Reshaping a minibinder against a cellobiose transporter IIA subunit

The starting design is a 79-residue minibinder modelled against a largely helical face of the PTS system cellobiose-specific transporter subunit IIA.

Target sequence: MNPEEVQVAAFEIILNSGNGRTVIHEAFAAMREGNYEDAAQKLEEANDEILLAHQAQTRLLQEYAGGTEIKIEIIMVHAQDHLMTTMTLREVALEMLELYKKVG

Starting design: SRLLRRLASLFEKARRRAKNLTDEEQRMVDDARDALQRRIDDDDDDDDDDDDDDKKLIRIVTAIALYLVSKRGDAGYPF

The two are predicted to dock like this:
């Protein structure tokens, strides 16, 4: 894989993870307002964005498994942090939604 | 090339979500979009583009795109 392909793949992961994170924050706002159905819908939308980022990561892993040399740059490390923390944040947000339903 | 078209799609997605751009930032974004489209349009008659100018364009457009992610307008994760 040439460096430009790695850079664009990393950006794809960052962009889609970031989009998912924004939607997760919108879900938290909806929870605070008592709009639990809207919050749930936003968490599904966030999952769709996370899937796009995960698919980009899966394509990289498939290239690697096929024997392609992939040189890791710091943008790719940053991209992994975006993906993993956003996935975790969505899991926490799902639990927070259930808590809000009980206390609201 | 496939890479240029992929980057253009991602750049547009980043542009749609960016907020609070200055006039200078908006000009930079518009220039990057136009440069990328011109290279895509020029690619219609050729097989592949190994040009060092394309490598530079991809790096510049990617940098601008990462900056656009930082301009999403929420307390989201910084670039």
């Amino acid at each position: 894989m040439n460096p430009e392909e790695v850079q664009v793949a990393a950006f794809e992961i960052i962009l889609n993870s970031g989009n998912g994170r924004t939607v997760i924050h919108e879900a938290f706002a909806a929870m605070r307002e008592g709009n639990y159905e809207d919050a749930a819908q936003k968490l599904e939308e966030a999952n769709d964005e996370i899937l796009l980022a995960h698919q980009a990561q899966t394509r990289l892993l498939q290239e690697y498994a096929g024997g392609t040399e992939i040189k890791i740059e710091i943008i790719m490390v940053h991209a992994q942090d975006h993906l993993m923390t956003t996935m975790t944040l969505r899991e926490v947000a799902l639990e927070m939604l259930e808590l809000y339903k009980k206390v609201g | 090339s496939r890479l240029l078209r992929r980057l253009a799609s991602l750049f547009e997605k980043a542009r749609r979500r960016a907020k609070n751009l200055t006039d200078e930032e908006q000009r930079m974004v518009d220039d990057a979009r136009d440069a990328l489209q011109r290279r895509i349009d020029d690619d219609d008659d050729d097989d592949d583009d190994d040009d060092d100018d394309d490598k530079k364009l991809i790096r510049i457009v990617t940098a601008i795109a990462l900056y656009l992610v930082s301009k999403r307008g929420d307390a989201g994760y910084p670039f």

The binder's first helix lays L3, R6, L10, K13 and R17 along the target from E4 to N19, with R6 forming a salt bridge to target E12, and K13 and R17 to target E49. Its third helix meets target E4 through K55, I58 and R59, and target F11 through A65, L66 and V69. A tail loop reaches on toward target T22 and H82.

All structures, and all verdicts on whether binding rises, falls or holds, come from computation rather than measurement. Each design is built on and compared with the template, meaning the best design so far. Positions being replaced are always the binder's.

1. Two loop residues change: D to L at position 50, which has no lasting target contact, and F to V at position 79, which grazes target H78. The design ranks higher and becomes the template. L50 rests against target E4, while V79 lightly touches target I14 and H78. Removing a negative charge near a glutamate may help, though neither replacement is tested alone.

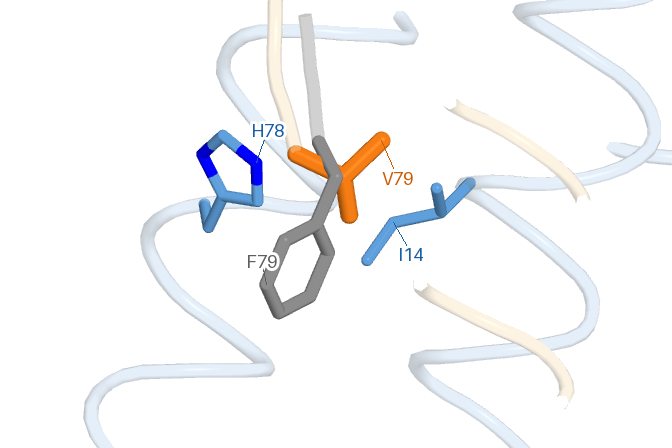
F to V at position 79 beside target I14 and H78, with the old side chain in gray, the new one in orange and target residues in blue. Each close-up shows one of several predicted models, with close polar atoms joined by dashes; only those that persist from model to model count as bonds in the text.

2. The replacements are R to T at position 17, which lies against target N19, and G to Y at position 76, which skims target R21. Predicted binding is about unchanged, and the template stays. Y76 reaches target H25, but T17 keeps little contact with target N19 and binder D74 loosens against target T22. Gains and losses may cancel.

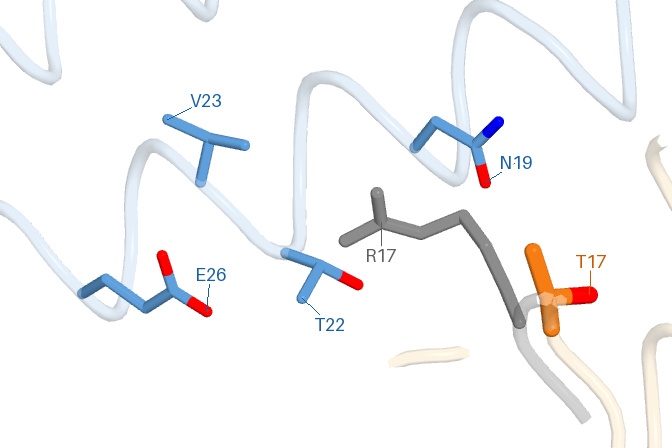
R to T at position 17, with target N19, T22, V23 and E26.

3. This design takes L to Y at position 3, which covers target E4, E5 and V8, and Y to K at position 77, which leans on target R21 and H82. It is predicted to destabilize the complex and is set aside. Y3 retains only target E5, and K77 just brushes target H25. Either loss could matter, and a new salt bridge from binder R2 to target E63 does not make up the difference.

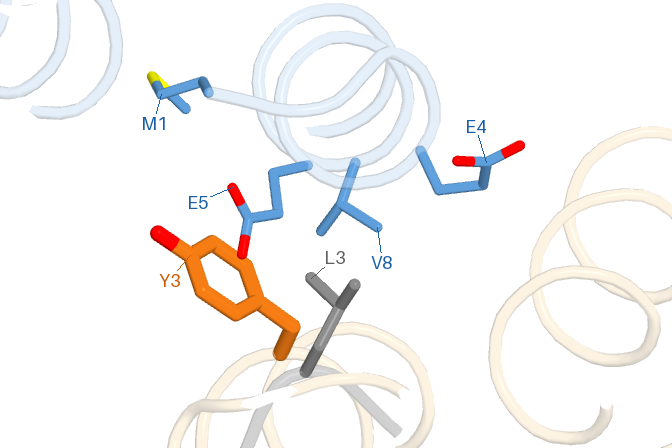
L to Y at position 3, with target M1, E4, E5 and V8.

4. A single replacement, L to F at position 3, alters the side chain spanning target E4, E5 and V8. The design ranks lower, so leucine stays. F3 reaches the same residues, but binder L50, V69 and D74 lose contacts with target E4, F11 and T22, respectively. The larger, rigid ring may shift how the whole binder sits.

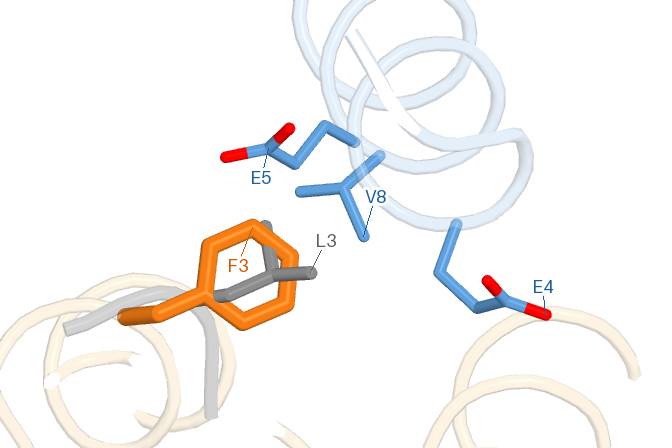
L to F at position 3, with target E4, E5 and V8.

5. In the third helix, R to S at position 59 replaces a salt-bridge partner of target E4, and L to N at position 66 replaces a contact with target F11 and I14. The ranking holds about level, and neither is kept. S59 hydrogen-bonds to target Q7, N66 still meets target F11, and binder Y77 moves onto target I14 and L15. These new contacts may offset those lost.

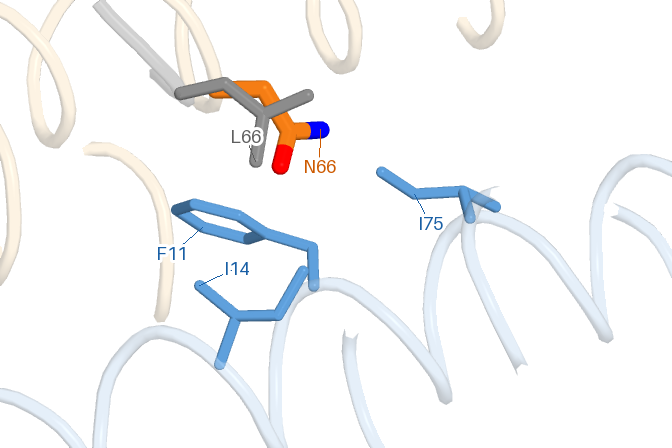
L to N at position 66, with target F11, I14 and I75.

6. Next is Y to M at position 77, where the ring lies against target R21 and H82. Binding is predicted to be preserved, and the template is retained. M77 has only a glancing contact with target R21, suggesting that the tyrosine's contacts contribute little.

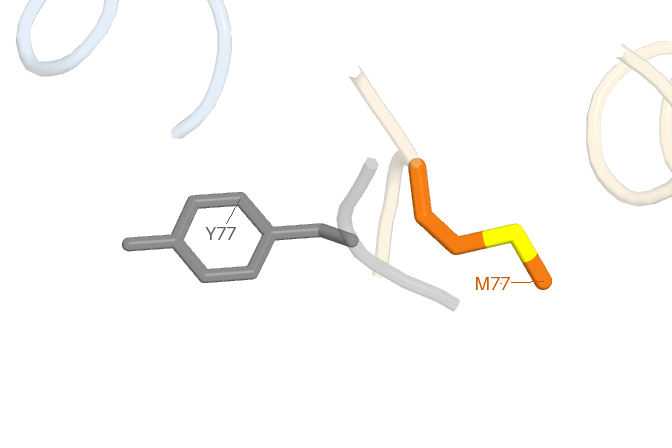
Y to M at position 77, with the old binder laid onto the new pose and no target residue near enough to be drawn.

7. The replacement is A to R at position 75, a loop residue in faint contact with target H25. The design ranks alongside the template and is not adopted. R75 finds no stable partner on the target, which probably explains why the added charge makes little difference.

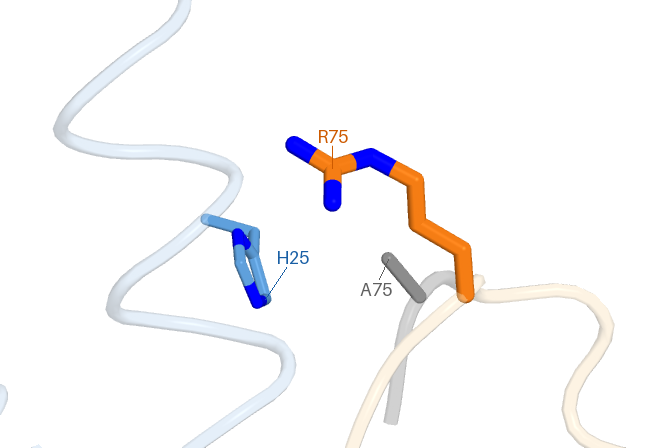
A to R at position 75, with target H25.

8. Charge is reversed by R to D at position 6, where the arginine pairs with target E12 but also lies near the positive target R59. This is predicted to diminish binding and is dropped. D6 makes no sustained target contact. The salt bridge seems to outweigh any repulsion from target R59, and a short acidic side chain is a poor match for the glutamate.

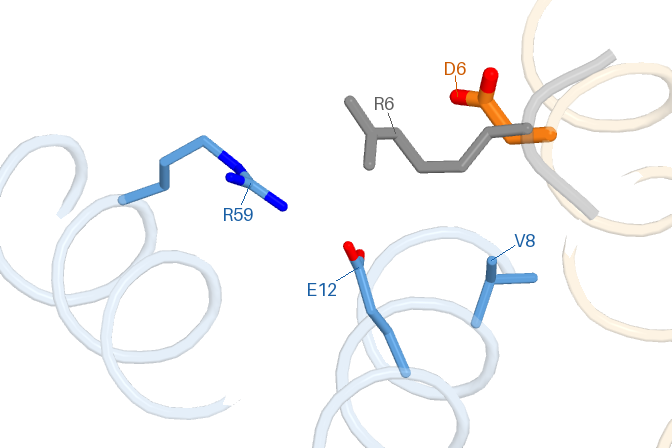
R to D at position 6, with target V8, E12 and R59.

9. This design has I to V at position 58, which sits against target E4. The ranking hardly moves, and isoleucine remains. V58 keeps the contact, so a slightly smaller side chain with the same branching near the backbone appears sufficient.

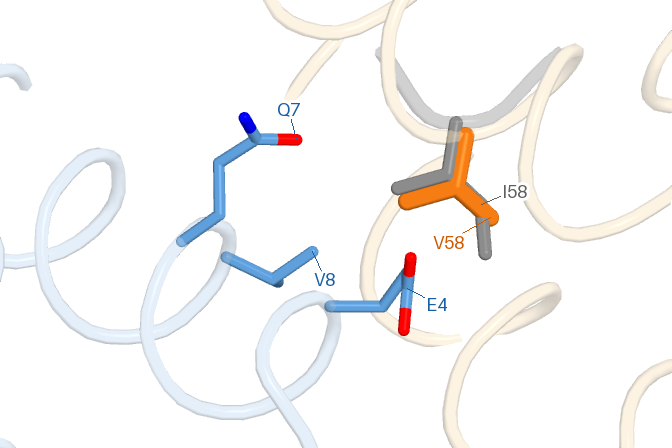
I to V at position 58, with target E4, Q7 and V8.

10. Two residues touching target E4 change together: K to M at position 55 and I to R at position 58. The design ranks far lower and is discarded. The binder can no longer be placed reliably, so there are no new contacts to interpret. Losing the lysine's charge beside the glutamate, or crowding an arginine into the isoleucine's place, could be responsible.

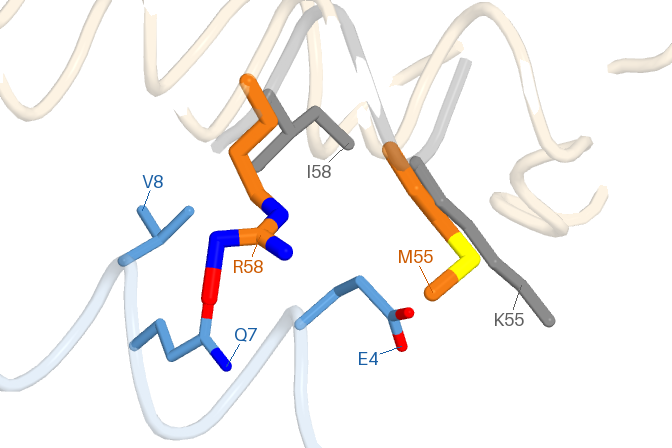
K to M at position 55 and I to R at position 58, with target E4, Q7 and V8.

11. The first helix receives L to I at position 10, which contacts target F11, E12 and L15, and F to Q at position 11, which only grazes the target's own F11. The pair is predicted to destabilize the complex severely, and the template stands. The binding position again becomes uncertain. Isoleucine may fit the hydrophobic patch poorly, or glutamine may weaken the binder's core.

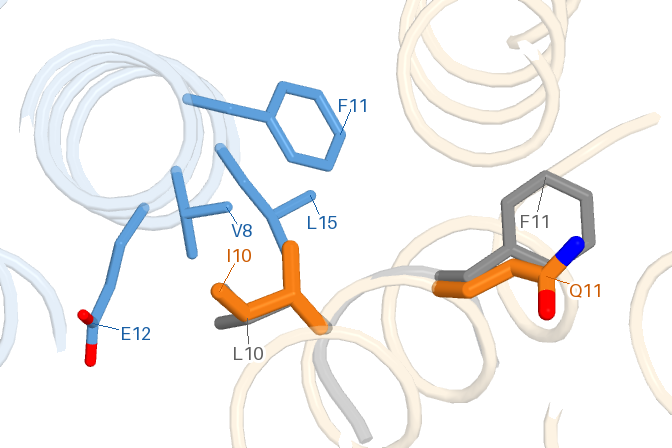
L to I at position 10 and F to Q at position 11, with target V8, F11, E12 and L15.

12. The replacements are A to G at position 65, which abuts target F11, and P to N at position 78, which skims target H78 and H82. Together they are predicted to boost binding, and this becomes the template. G65 recedes from target F11 and binder V69 loses it, while binder L7, A14 and T62 close onto the ring. N78 lightly touches target R21 and H82. Removing the methyl group may let the ring settle between the helices, but the two effects cannot be separated.

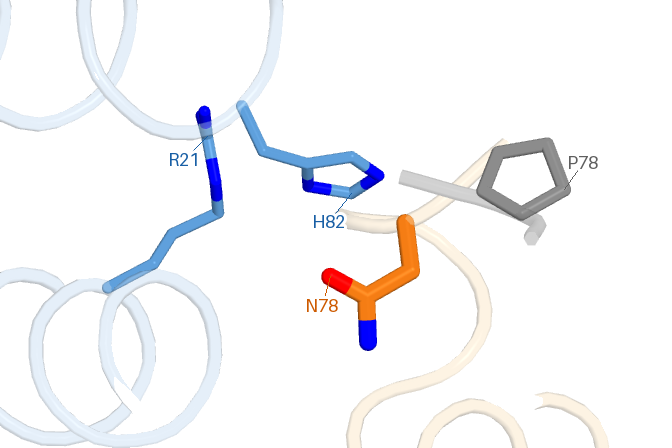
P to N at position 78, with target R21 and H82.

13. This design combines F to M at position 11, in slight contact with target F11, and I to L at position 58, next to target E4. It ranks lower and is not carried forward. M11 remains marginal, and L58 keeps target E4 while adding a backbone hydrogen bond with target Q7. However, binder A14 loses target F11 and binder L66 loses target I75, hinting at a shift in how the helices sit.

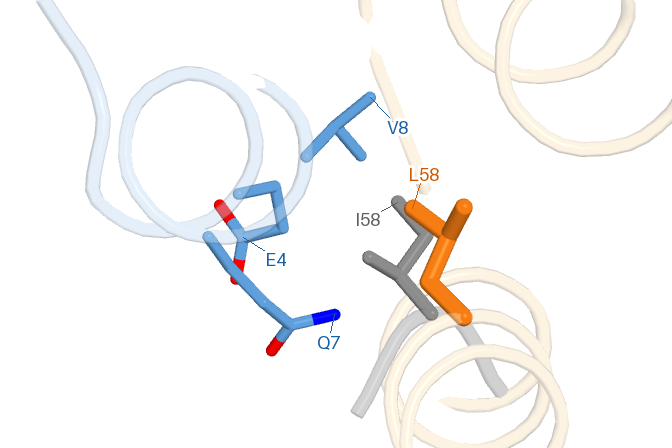
I to L at position 58, with target E4, Q7 and V8.

14. Here K to F at position 55, beside target E4, accompanies L to A at position 66, which spans target F11, I14 and I75. Predicted binding falls sharply, and both are rejected. F55 still meets target E4 but has no charge to complement it, and A66 retains only target I14. Since asparagine at 66 is tolerated in design 5, lost contact with target F11 or the missing lysine is a likelier cause than a strict need for leucine.

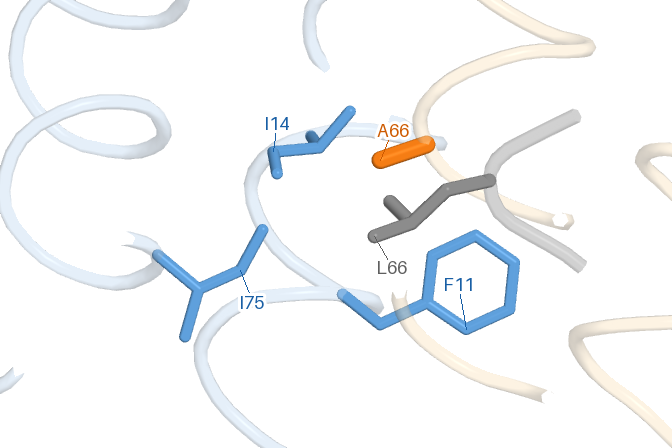
L to A at position 66, with target F11, I14 and I75.

15. The replacements are L to A at position 3, over target E4, E5 and V8, and R to L at position 17, which here touches target N19 and pairs with target E49. The design ranks far below the template, which is kept. A3 scarcely reaches target E5 and V8, and L17 only brushes target N19, with the salt bridge gone. Position 3 is the stronger suspect, as design 2 gives up the arginine without evident cost.

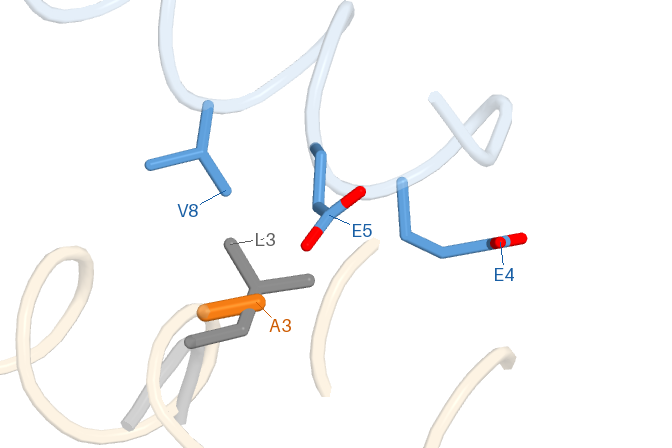
L to A at position 3, with target E4, E5 and V8.

16. One replacement is made, T to I at position 62, where threonine touches target F11. It is predicted to stabilize the complex and gives the new template. I62 extends across target Q7, V8 and F11, although binder A14 and L66 lose target F11 and I75, respectively. Exchanging a hydroxyl for a larger hydrocarbon branch probably buries more of this nonpolar surface.

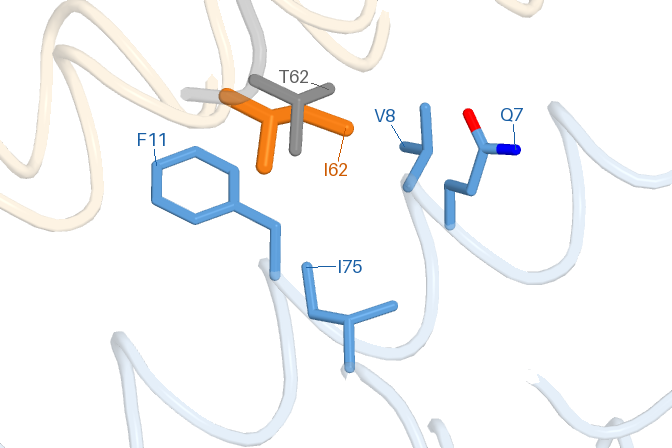
T to I at position 62, with target Q7, V8, F11 and I75.

17. This design pairs G to L at position 65, in light contact with target F11, with Y to H at position 77, now just grazing target H25. It ranks much lower and is set aside. L65 presses on target F11, while binder L7 and I62 lose that ring. H77 meets target H25 and makes a backbone hydrogen bond with target R21. Since position 77 accepts methionine in design 6, crowding by L65 is the likelier cause.

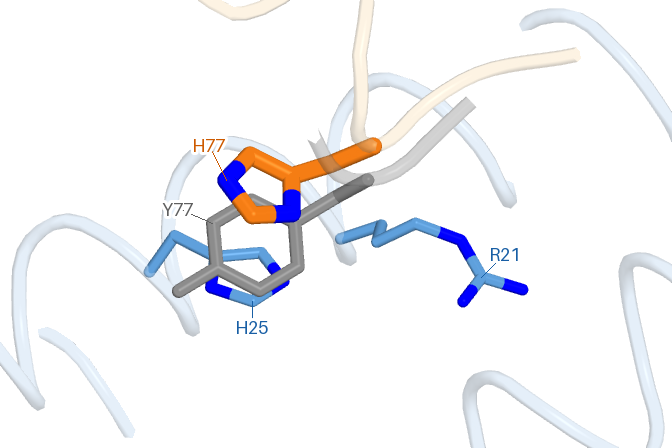
Y to H at position 77, with target R21 and H25.

18. The replacements are R to Q at position 17, against target N19, and G to S at position 73, which has no regular target contact. Predicted binding is essentially the same, leaving the template in place. Q17 hydrogen-bonds to target N19 and S73 brushes target T22, while binder D74 loses its hydrogen bond to that threonine. The exchange appears roughly even.

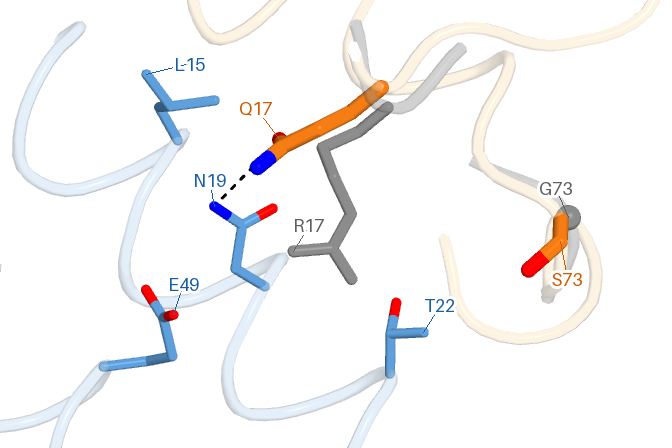
R to Q at position 17 and G to S at position 73, with target L15, N19, T22 and E49.

The best overall is design 16, which ranks far above the start and has a confidently predicted interface. It carries five replacements: D to L at position 50, T to I at 62, A to G at 65, P to N at 78 and F to V at 79.

Final design: SRLLRRLASLFEKARRRAKNLTDEEQRMVDDARDALQRRIDDDDDDDDDLDDDDKKLIRIVIAIGLYLVSKRGDAGYNV

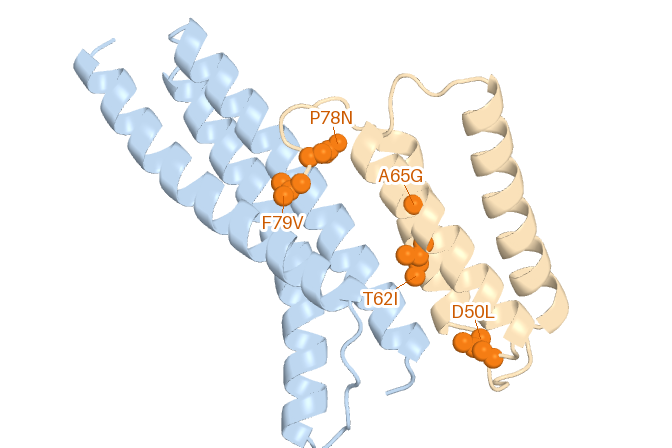
The whole final complex, with the target in pale blue, the binder in pale orange and side chains that differ from the start as orange spheres.

The predictions favor a close aliphatic fit around target V8, F11 and L15, supplied by binder L7, L10, I62, L66 and V69. Isoleucine at 62 is the only gain traced to a single replacement. Position 65 appears best kept small, leaving room for the target's ring. Leucine suits position 3: phenylalanine ranks lower, as do the paired designs carrying tyrosine or alanine.

Around this patch, the predictions favor arginine at binder position 6 facing target E12, and disfavor aspartate there. Near target E4 they support isoleucine or valine at 58 and, less certainly, lysine at 55 and leucine at 50. Binder K13, R72 and D74 provide polar contacts with target N16, E49, G18 and T22, though their importance is untested. Positions 17, 73 and 75 to 77 accept some variation without predicted gain. The main changes to avoid are adding bulk at 3 or 65 and removing the positive charges facing target E4 from position 55 and target E12 from position 6, with caution also warranted at binder positions 10 and 11.